The target was a bacterial Activator of Hsp90 ATPase homologue 1/2-like C-terminal domain-containing protein.

Target sequence: MTANVMVVVERQFDFPRQEVFRAWTDPQQLKRWRGSPGWHVEDETVGGDLKLGGRHTHVKIRDNDPTTRVVTDGVYSEYFEPDVFVSRERITGDPGIDPNVPLELRVEFTKYGREGKGTLVRIIQGPYDPDVAGWHGEGWEKELTRLQNFLAGTGEYANGGRA

Starting nanobody (VHH) binder, numbered sequentially like the target: QVQLVETGGGLVQAGGSLRLSCVASGGTSNIYEIGWFRQAPGKERDFVAGIEWNTGVQYYQDSVKGRFTISRDNAKNTVYLQMNSLKPEDTAVYYCKALVYDENNPKVLILVWGRGTLVTVSS

This is the structural model for those sequences.
Amino acid sequence: MTANVMVVVERQFDFPRQEVFRAWTDPQQLKRWRGSPGWHVEDETVGGDLKLGGRHTHVKIRDNDPTTRVVTDGVYSEYFEPDVFVSRERITGDPGIDPNVPLELRVEFTKYGREGKGTLVRIIQGPYDPDVAGWHGEGWEKELTRLQNFLAGTGEYANGGRA
Amino acid sequence: QVQLVETGGGLVQAGGSLRLSCVASGGTSNIYEIGWFRQAPGKERDFVAGIEWNTGVQYYQDSVKGRFTISRDNAKNTVYLQMNSLKPEDTAVYYCKALVYDENNPKVLILVWGRGTLVTVSS
Repeated sequence: MTANVMVVVERQFDFPRQEVFRAWTDPQQLKRWRGSPGWHVEDETVGGDLKLGGRHTHVKIRDNDPTTRVVTDGVYSEYFEPDVFVSRERITGDPGIDPNVPLELRVEFTKYGREGKGTLVRIIQGPYDPDVAGWHGEGWEKELTRLQNFLAGTGEYANGGRA
Repeated sequence: QVQLVETGGGLVQAGGSLRLSCVASGGTSNIYEIGWFRQAPGKERDFVAGIEWNTGVQYYQDSVKGRFTISRDNAKNTVYLQMNSLKPEDTAVYYCKALVYDENNPKVLILVWGRGTLVTVSS
């Protein structure tokens, strides 16, 4: 079986494309929101060179078990701010992901809403076997909810939370 | 299901031009996006140019901007790469890549690569 399925997840944000793009690509912002509930980004592990060919990294750790670590190392293979970036990534420490098989993360930022002031984010990520693609999509939905709360300053980010 | 075939490669002198074609077949009404990549010997596959289907926006690697033009002919299911002012460093195998809608699952796209076409630019 050849892994050739790209998971697609979409979310609308009431924020401009430049702001949403940088929330994703700026390591100082990414570290505040990446990860599903129960996880956070280890502060000292973030880095990124925000350009075509730039390398970037972050490490997710479980809130209650810092020995459970998921490392993402990536290189931007396309970087067209604020429209789209593509990252070729190696993910280590996720039992559902083979670190020797590169993954591609494509994130598109399309103008949305009145006067184009909002953003439609489309995540396209893989390739995966068809059997596992759905649960990776569910993981992205959780992360996008966290991104929404981060941008809005709501939920766990209310009153400067998760600073 | 979708298959991509690149043509138009060959040997050309520096300063010359070539036009590459990527012909898509097999369920082509479902193409989300097509782009061009290239791979020189011993190097990783690099992005060259792409076109966003829903906006028509074209993207170019800085090293090819102004020299290469991506275009498409939807009636022929073909994407072109017009390469002008070719340099020896443009020598590579050129690949087209597609993302294609899966008719049975709207939450996925299918990744397809072509087999590539060799471009050699002599000095």

All structures were computer models, and all effects on binding were predicted from them rather than measured.

The first variant changed binder framework-adjacent CDR3 residue Lys97 to Glu, together with Leu109 to Val. Lys97 had formed a salt bridge with target Glu104, while Leu109 made a main-chain hydrogen bond with target Met6 and rested against Val8 and Ile124. Predicted binding was greatly diminished. No reliable complex emerged. Charge repulsion from Glu104 or the shorter side chain at 109 could have been responsible.

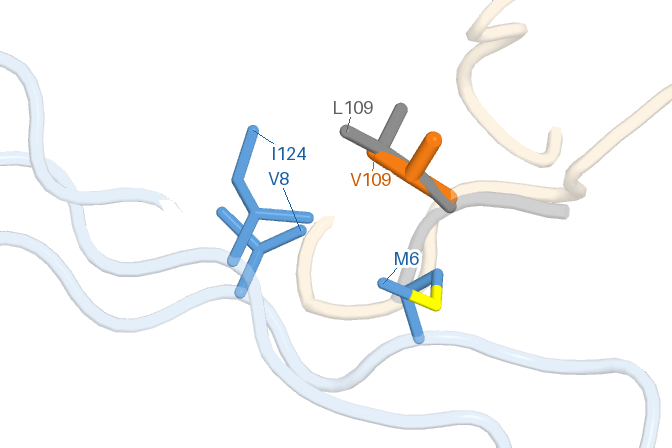
Binder Leu109 to Val beside target Met6, Val8 and Ile124, with the old side chain gray, the new one orange and target residues blue. Dashes in these pictures mark polar contacts in a single prediction; some don't hold up in repeat predictions, and the text doesn't count them.

Binder Tyr59, in CDR2, lay against target Phe80, Asp83 and Val84 and was changed to Ala. The computed change in binding was a large decrease. The binder could not be placed with confidence, suggesting that a methyl group was too small to cover this patch.

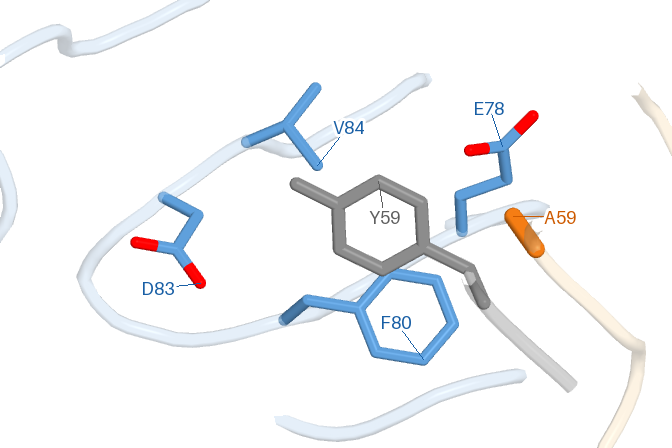
Binder Tyr59 to Ala, with target Glu78, Phe80, Asp83 and Val84.

The next variant combined Tyr32 to Phe in CDR1 with Lys107 to Gly in CDR3. Tyr32 had hydrogen-bonded to target Glu108 and Arg122 and pressed against both and Ile124; Lys107 paired its backbone with target Val8. This binder was expected to bind far less avidly. Its position was unresolved. Loss of the tyrosine hydroxyl or added backbone flexibility from glycine may have contributed.

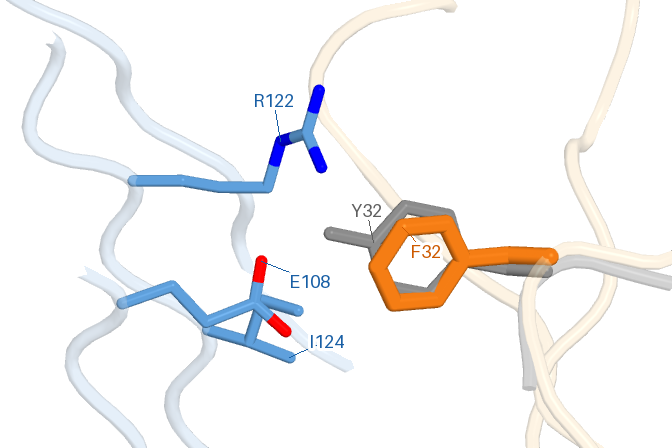
Binder Tyr32 to Phe, with target Glu108, Arg122 and Ile124.

In CDR3, Leu99, which touched target Ile124, was changed to Glu. What followed was a severe impairment of modelled binding. Glu99 sat near the like charge of target Glu104, and binder Tyr32 exchanged its hydrogen bond to target Arg122 for one to Arg106. Repulsion probably unsettled the interface, despite a new salt bridge from binder Glu52 to Arg106.

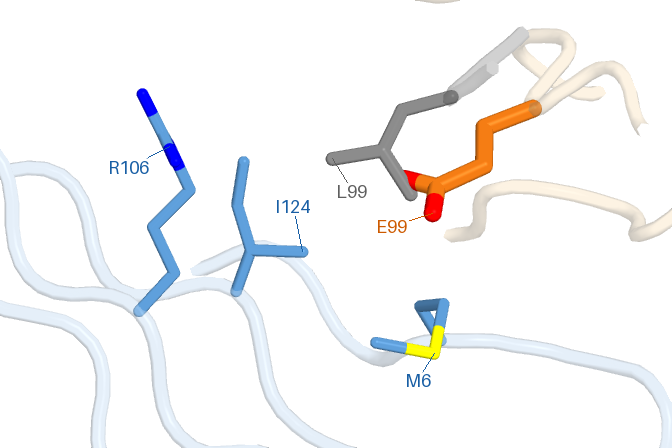
Binder Leu99 to Glu, with target Met6, Arg106 and Ile124.

The same Leu99, next to target Ile124, was then changed to His. Set against the starting design, predicted affinity came out ahead, and this variant became the current lead. His99 kept the Ile124 contact and added a hydrogen bond to target Glu104. The imidazole apparently suited a site bordered by both a hydrophobic and an acidic residue.

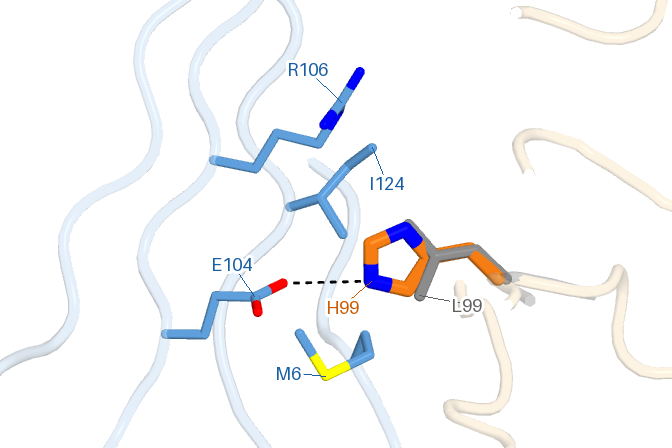
Binder Leu99 to His, with target Met6, Glu104, Arg106 and Ile124.

Tyr32 to Leu was paired with Leu111 to Met. Tyr32 had engaged target Glu108, Arg122 and Ile124, while Leu111, in CDR3, made a backbone hydrogen bond with target Asn4 and touched Met6. Modelled binding was sharply diminished. No dependable arrangement was found. Leucine cannot reproduce tyrosine's side-chain hydrogen bonds, although Met111 may also have mattered.

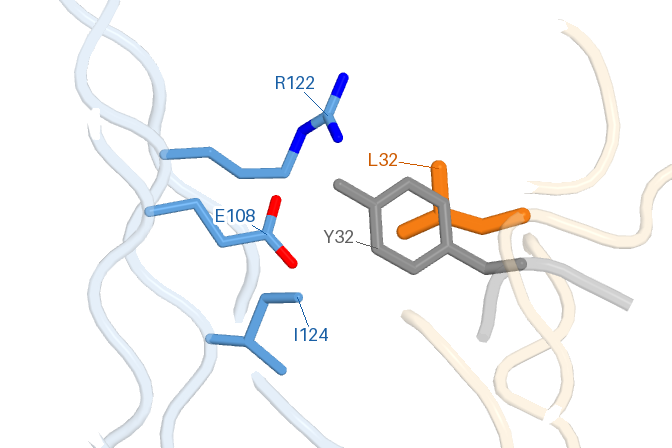
Binder Tyr32 to Leu, with target Glu108, Arg122 and Ile124.

Another variant carried Tyr59 to Asn and Ile110 to Val, altering the binder's contact with target Phe80, Asp83 and Val84 and a CDR3 contact with target Asn4 and Val5. The predicted change was a steep decrease in binding. The complex was poorly defined. Asparagine, like alanine, may have been too short at 59, but the replacements were not separated.

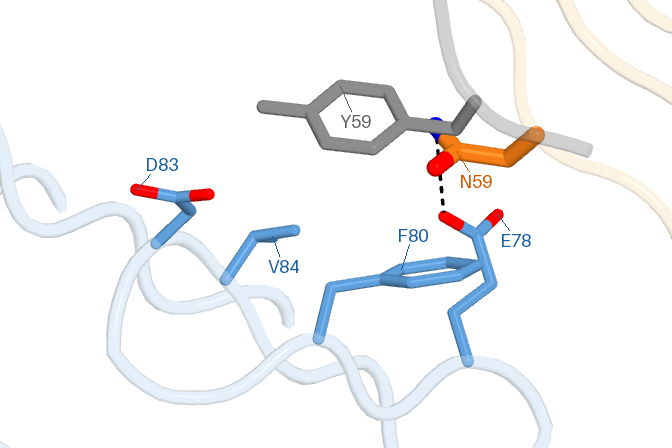
Binder Tyr59 to Asn, with target Glu78, Phe80, Asp83 and Val84.

Glu52 to Ala, in CDR2, was combined with Leu109 to Ile. Glu52 had lain near the like-charged target Glu108, and Leu109 against target Met6, Val8 and Ile124. The resulting binder was predicted to bind much less avidly. No trustworthy placement was obtained, even with an apparent repulsion removed. Isoleucine, like valine, branches close to the backbone and may have fitted poorly at 109, though neither was tested alone.

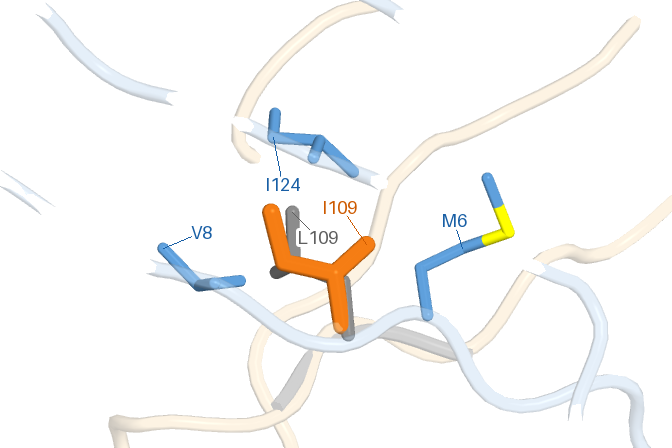
Binder Leu109 to Ile, with target Met6, Val8 and Ile124.

CDR3 next received Tyr101 to Trp and Leu109 to Met. Tyr101 had no consistent target contact, whereas Leu109 met target Met6, Val8 and Ile124. The computed consequence was enhanced binding, and both replacements entered the current lead. Trp101 reached target Val8 and Arg122, and the unbranched Met109 retained the leucine's contacts. The larger ring plausibly buried more surface, but its contribution was not isolated.

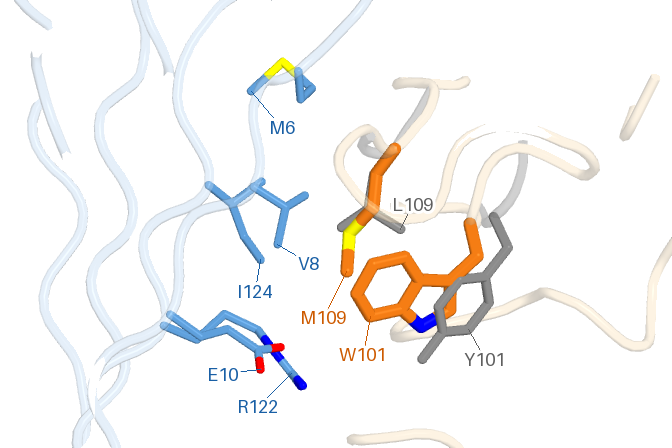
Binder Tyr101 to Trp and Leu109 to Met, with target Met6, Val8, Glu10, Arg122 and Ile124.

Tyr59 to Leu was tested with Leu111 to Ile, at the binder's contacts with target Phe80, Asp83 and Val84 and with target Asn4 and Met6, respectively. Predicted affinity fell far behind that of the current lead. Leu59 only grazed its patch, and Ile111 still touched Met6 but lacked the backbone bond to Asn4. Either loss could have been costly.

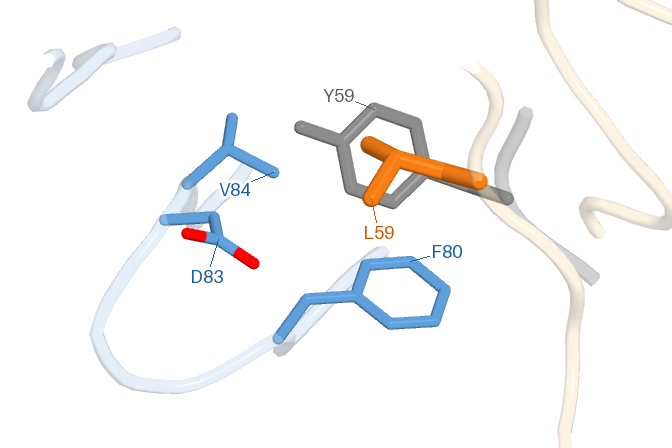
Binder Tyr59 to Leu, with target Phe80, Asp83 and Val84.

Binder Ile110, by then only brushing target Asn4 and Val5, was changed to Ala. Computed binding was diminished. Ala110 made no lasting contact, binder Leu111 lost its backbone bond to Asn4, and binder His99 left target Ile124. Isoleucine favors an extended backbone and may have held this segment in shape.

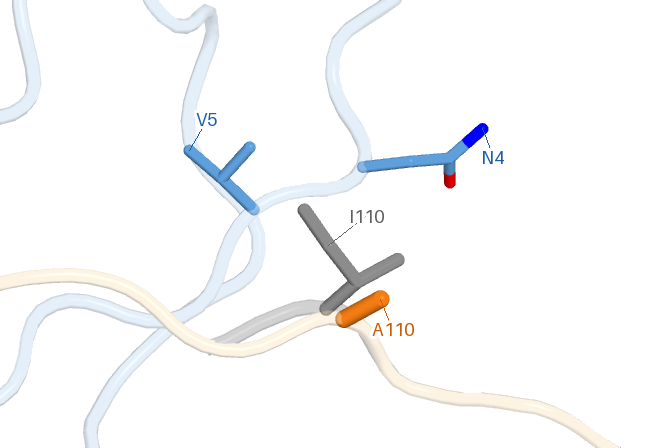
Binder Ile110 to Ala, with target Asn4 and Val5.

Binder Lys107, hydrogen-bonded through its main chain to target Val8, was changed to Phe. The modelled change in binding was a large decrease. The bond persisted, although binder His99 lost touch with target Ile124. These contacts did not explain the size of the effect.

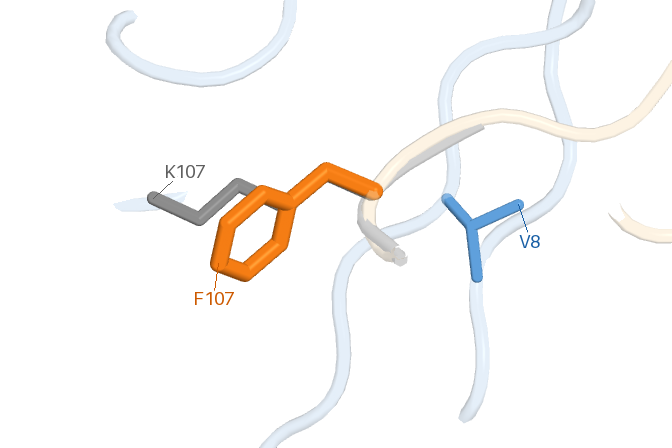
Binder Lys107 to Phe, with target Val8.

Leu111 to Ile was then examined alone, at the binder position adjoining target Asn4 and Met6. The variant was expected to bind far less avidly. The backbone bond to Asn4 again disappeared, and binder His99 withdrew from target Met6 and Ile124. Moving the side-chain branch probably disturbed the strand pairing, and could account for much of the earlier result with Leu59.

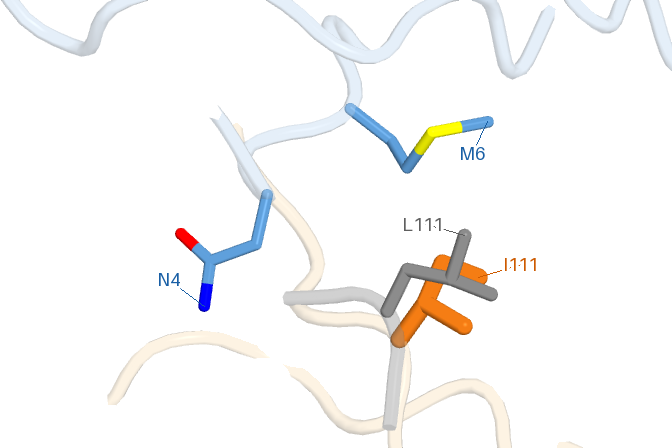
Binder Leu111 to Ile, with target Asn4 and Met6.

Val108, a CDR3 residue resting on target Val5, was changed to Pro. A severe impairment of predicted binding followed. No well-defined complex was obtained. Proline restricts the backbone and lacks an amide hydrogen, so it probably distorted the strand between binder residues 107 and 109, both of which had bonded to the target's main chain.

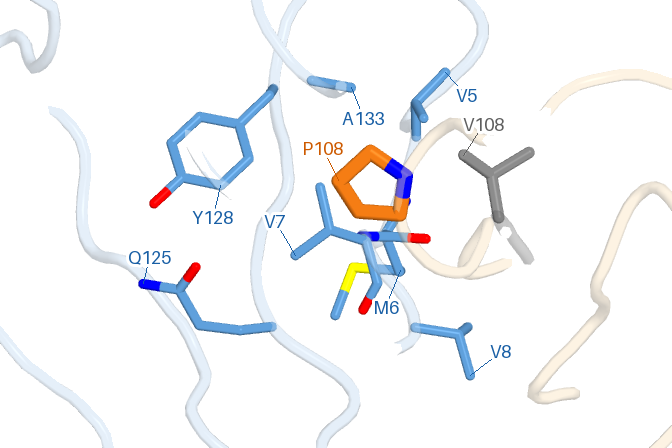
Binder Val108 to Pro, laid onto the earlier design's pose, with nearby target residues including Val5, Met6, Val7 and Val8.

Glu33 to Tyr, in CDR1, was combined with Tyr59 to Arg. Glu33 had only marginal contact with target Arg106 at this stage, and Tyr59 covered target Phe80, Asp83 and Val84. Predicted affinity came out ahead of the current lead, and both replacements were carried forward. Tyr33 lay against Arg106. Arg59 kept contact with Phe80 and Val84 and formed a salt bridge with Asp83, despite approaching the positive Arg106. Binder Leu111 also reached target Pro127. Arginine seemed to supply the reach that Ala, Asn and Leu lacked, plus a complementary charge, though the gain could not be assigned to either replacement.

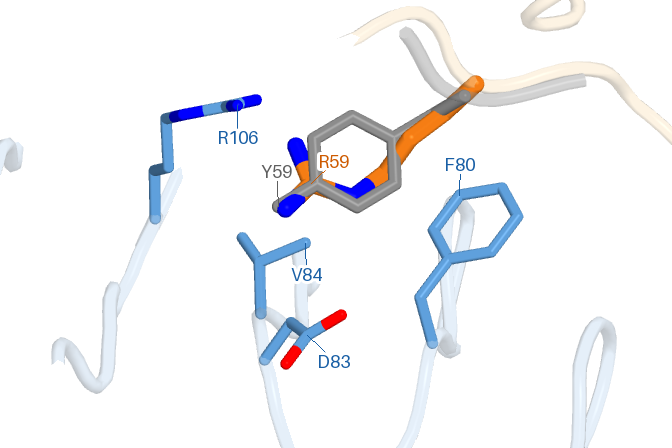
Binder Tyr59 to Arg, with target Phe80, Asp83, Val84 and Arg106.

Tyr32 to Phe was revisited with Lys97 to Arg. These binder residues had bonded to target Glu108 and Arg122 and to target Glu104, respectively. Predicted binding was greatly diminished. Phe32 still touched target Glu108 and Ile124 but lost both hydrogen bonds. Arg97 preserved the salt bridge, while binder His99 lost its bond to Glu104. The missing hydroxyl or crowding by arginine may have been at fault.

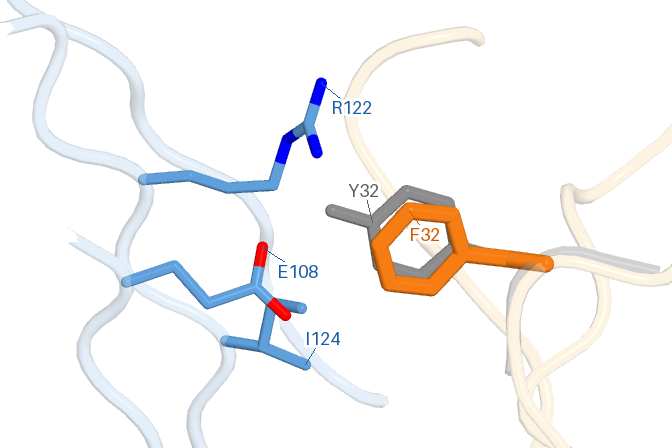
Binder Tyr32 to Phe, with target Glu108, Arg122 and Ile124.

Tyr33 to Lys was paired with His99 to Asp. Tyr33 had rested on target Arg106, and His99 had hydrogen-bonded to target Glu104. The computed change in binding was a large decrease. Lys33 remained against Arg106, now with like charge, and Asp99 had no stable partner. Both charges appeared mismatched, in keeping with the earlier result for Glu99.

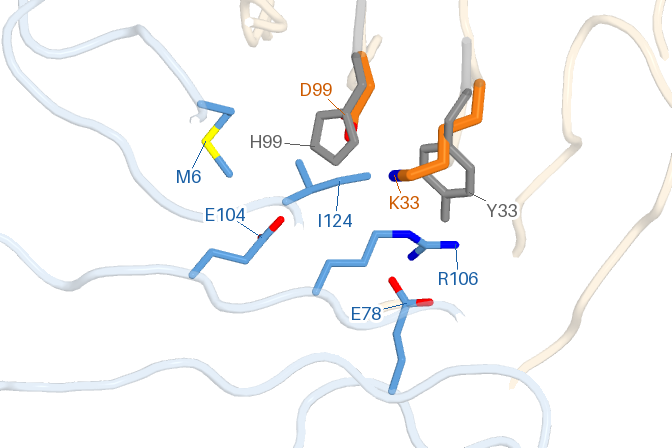
Binder Tyr33 to Lys and His99 to Asp, with target Met6, Glu78, Glu104, Arg106 and Ile124.

The best design overall carried Glu33 to Tyr, Tyr59 to Arg, Leu99 to His, Tyr101 to Trp and Leu109 to Met. Its interface was modelled with confidence, and its predicted binding was far better than that of the starting design.

Final sequence: QVQLVETGGGLVQAGGSLRLSCVASGGTSNIYYIGWFRQAPGKERDFVAGIEWNTGVQRYQDSVKGRFTISRDNAKNTVYLQMNSLKPEDTAVYYCKAHVWDENNPKVMILVWGRGTLVTVSS

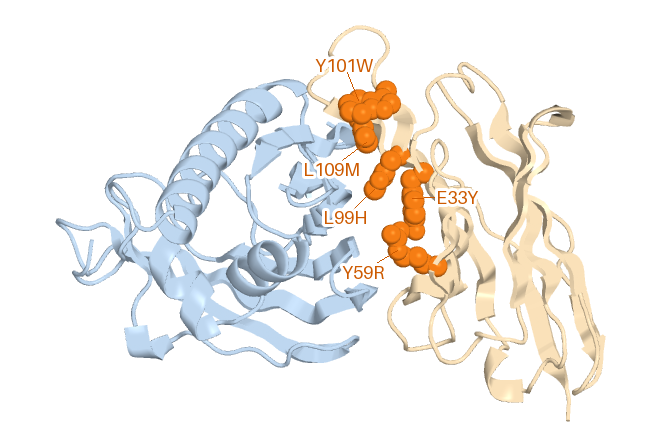
The final complex, with the target pale blue, the binder pale orange and side chains differing from the start shown as orange spheres.

Taken together, the predictions favored a CDR3 strand in which binder residues 107, 109 and 111 paired with the backbone of target Val8, Met6 and Asn4. The preferred side chains were Lys107, Val108, Ile110 and Leu111, with Met or Leu at 109 against target Val8 and Ile124, and Trp101 alongside on Val8 and Arg122. Phe107, Pro108, Ala110 and Ile111 each lowered predicted binding alone, and Val or Ile at 109 appeared only in unfavorable pairs.

On the target's charged face, the models favored binder Lys97 and the hydrogen-bonding His99 at Glu104, Tyr32 with its hydroxyl at Glu108 and Arg122, and Tyr33 against Arg106. The patch at target Phe80, Asp83 and Val84 suited a long side chain at binder position 59, Tyr or Arg, beside the untested framework Phe47 on target Glu78 and Phe80. The predictions argued against shorter residues at 59, acidic residues at 97 or 99, and lysine at 33, although several of these preferences rested on paired replacements.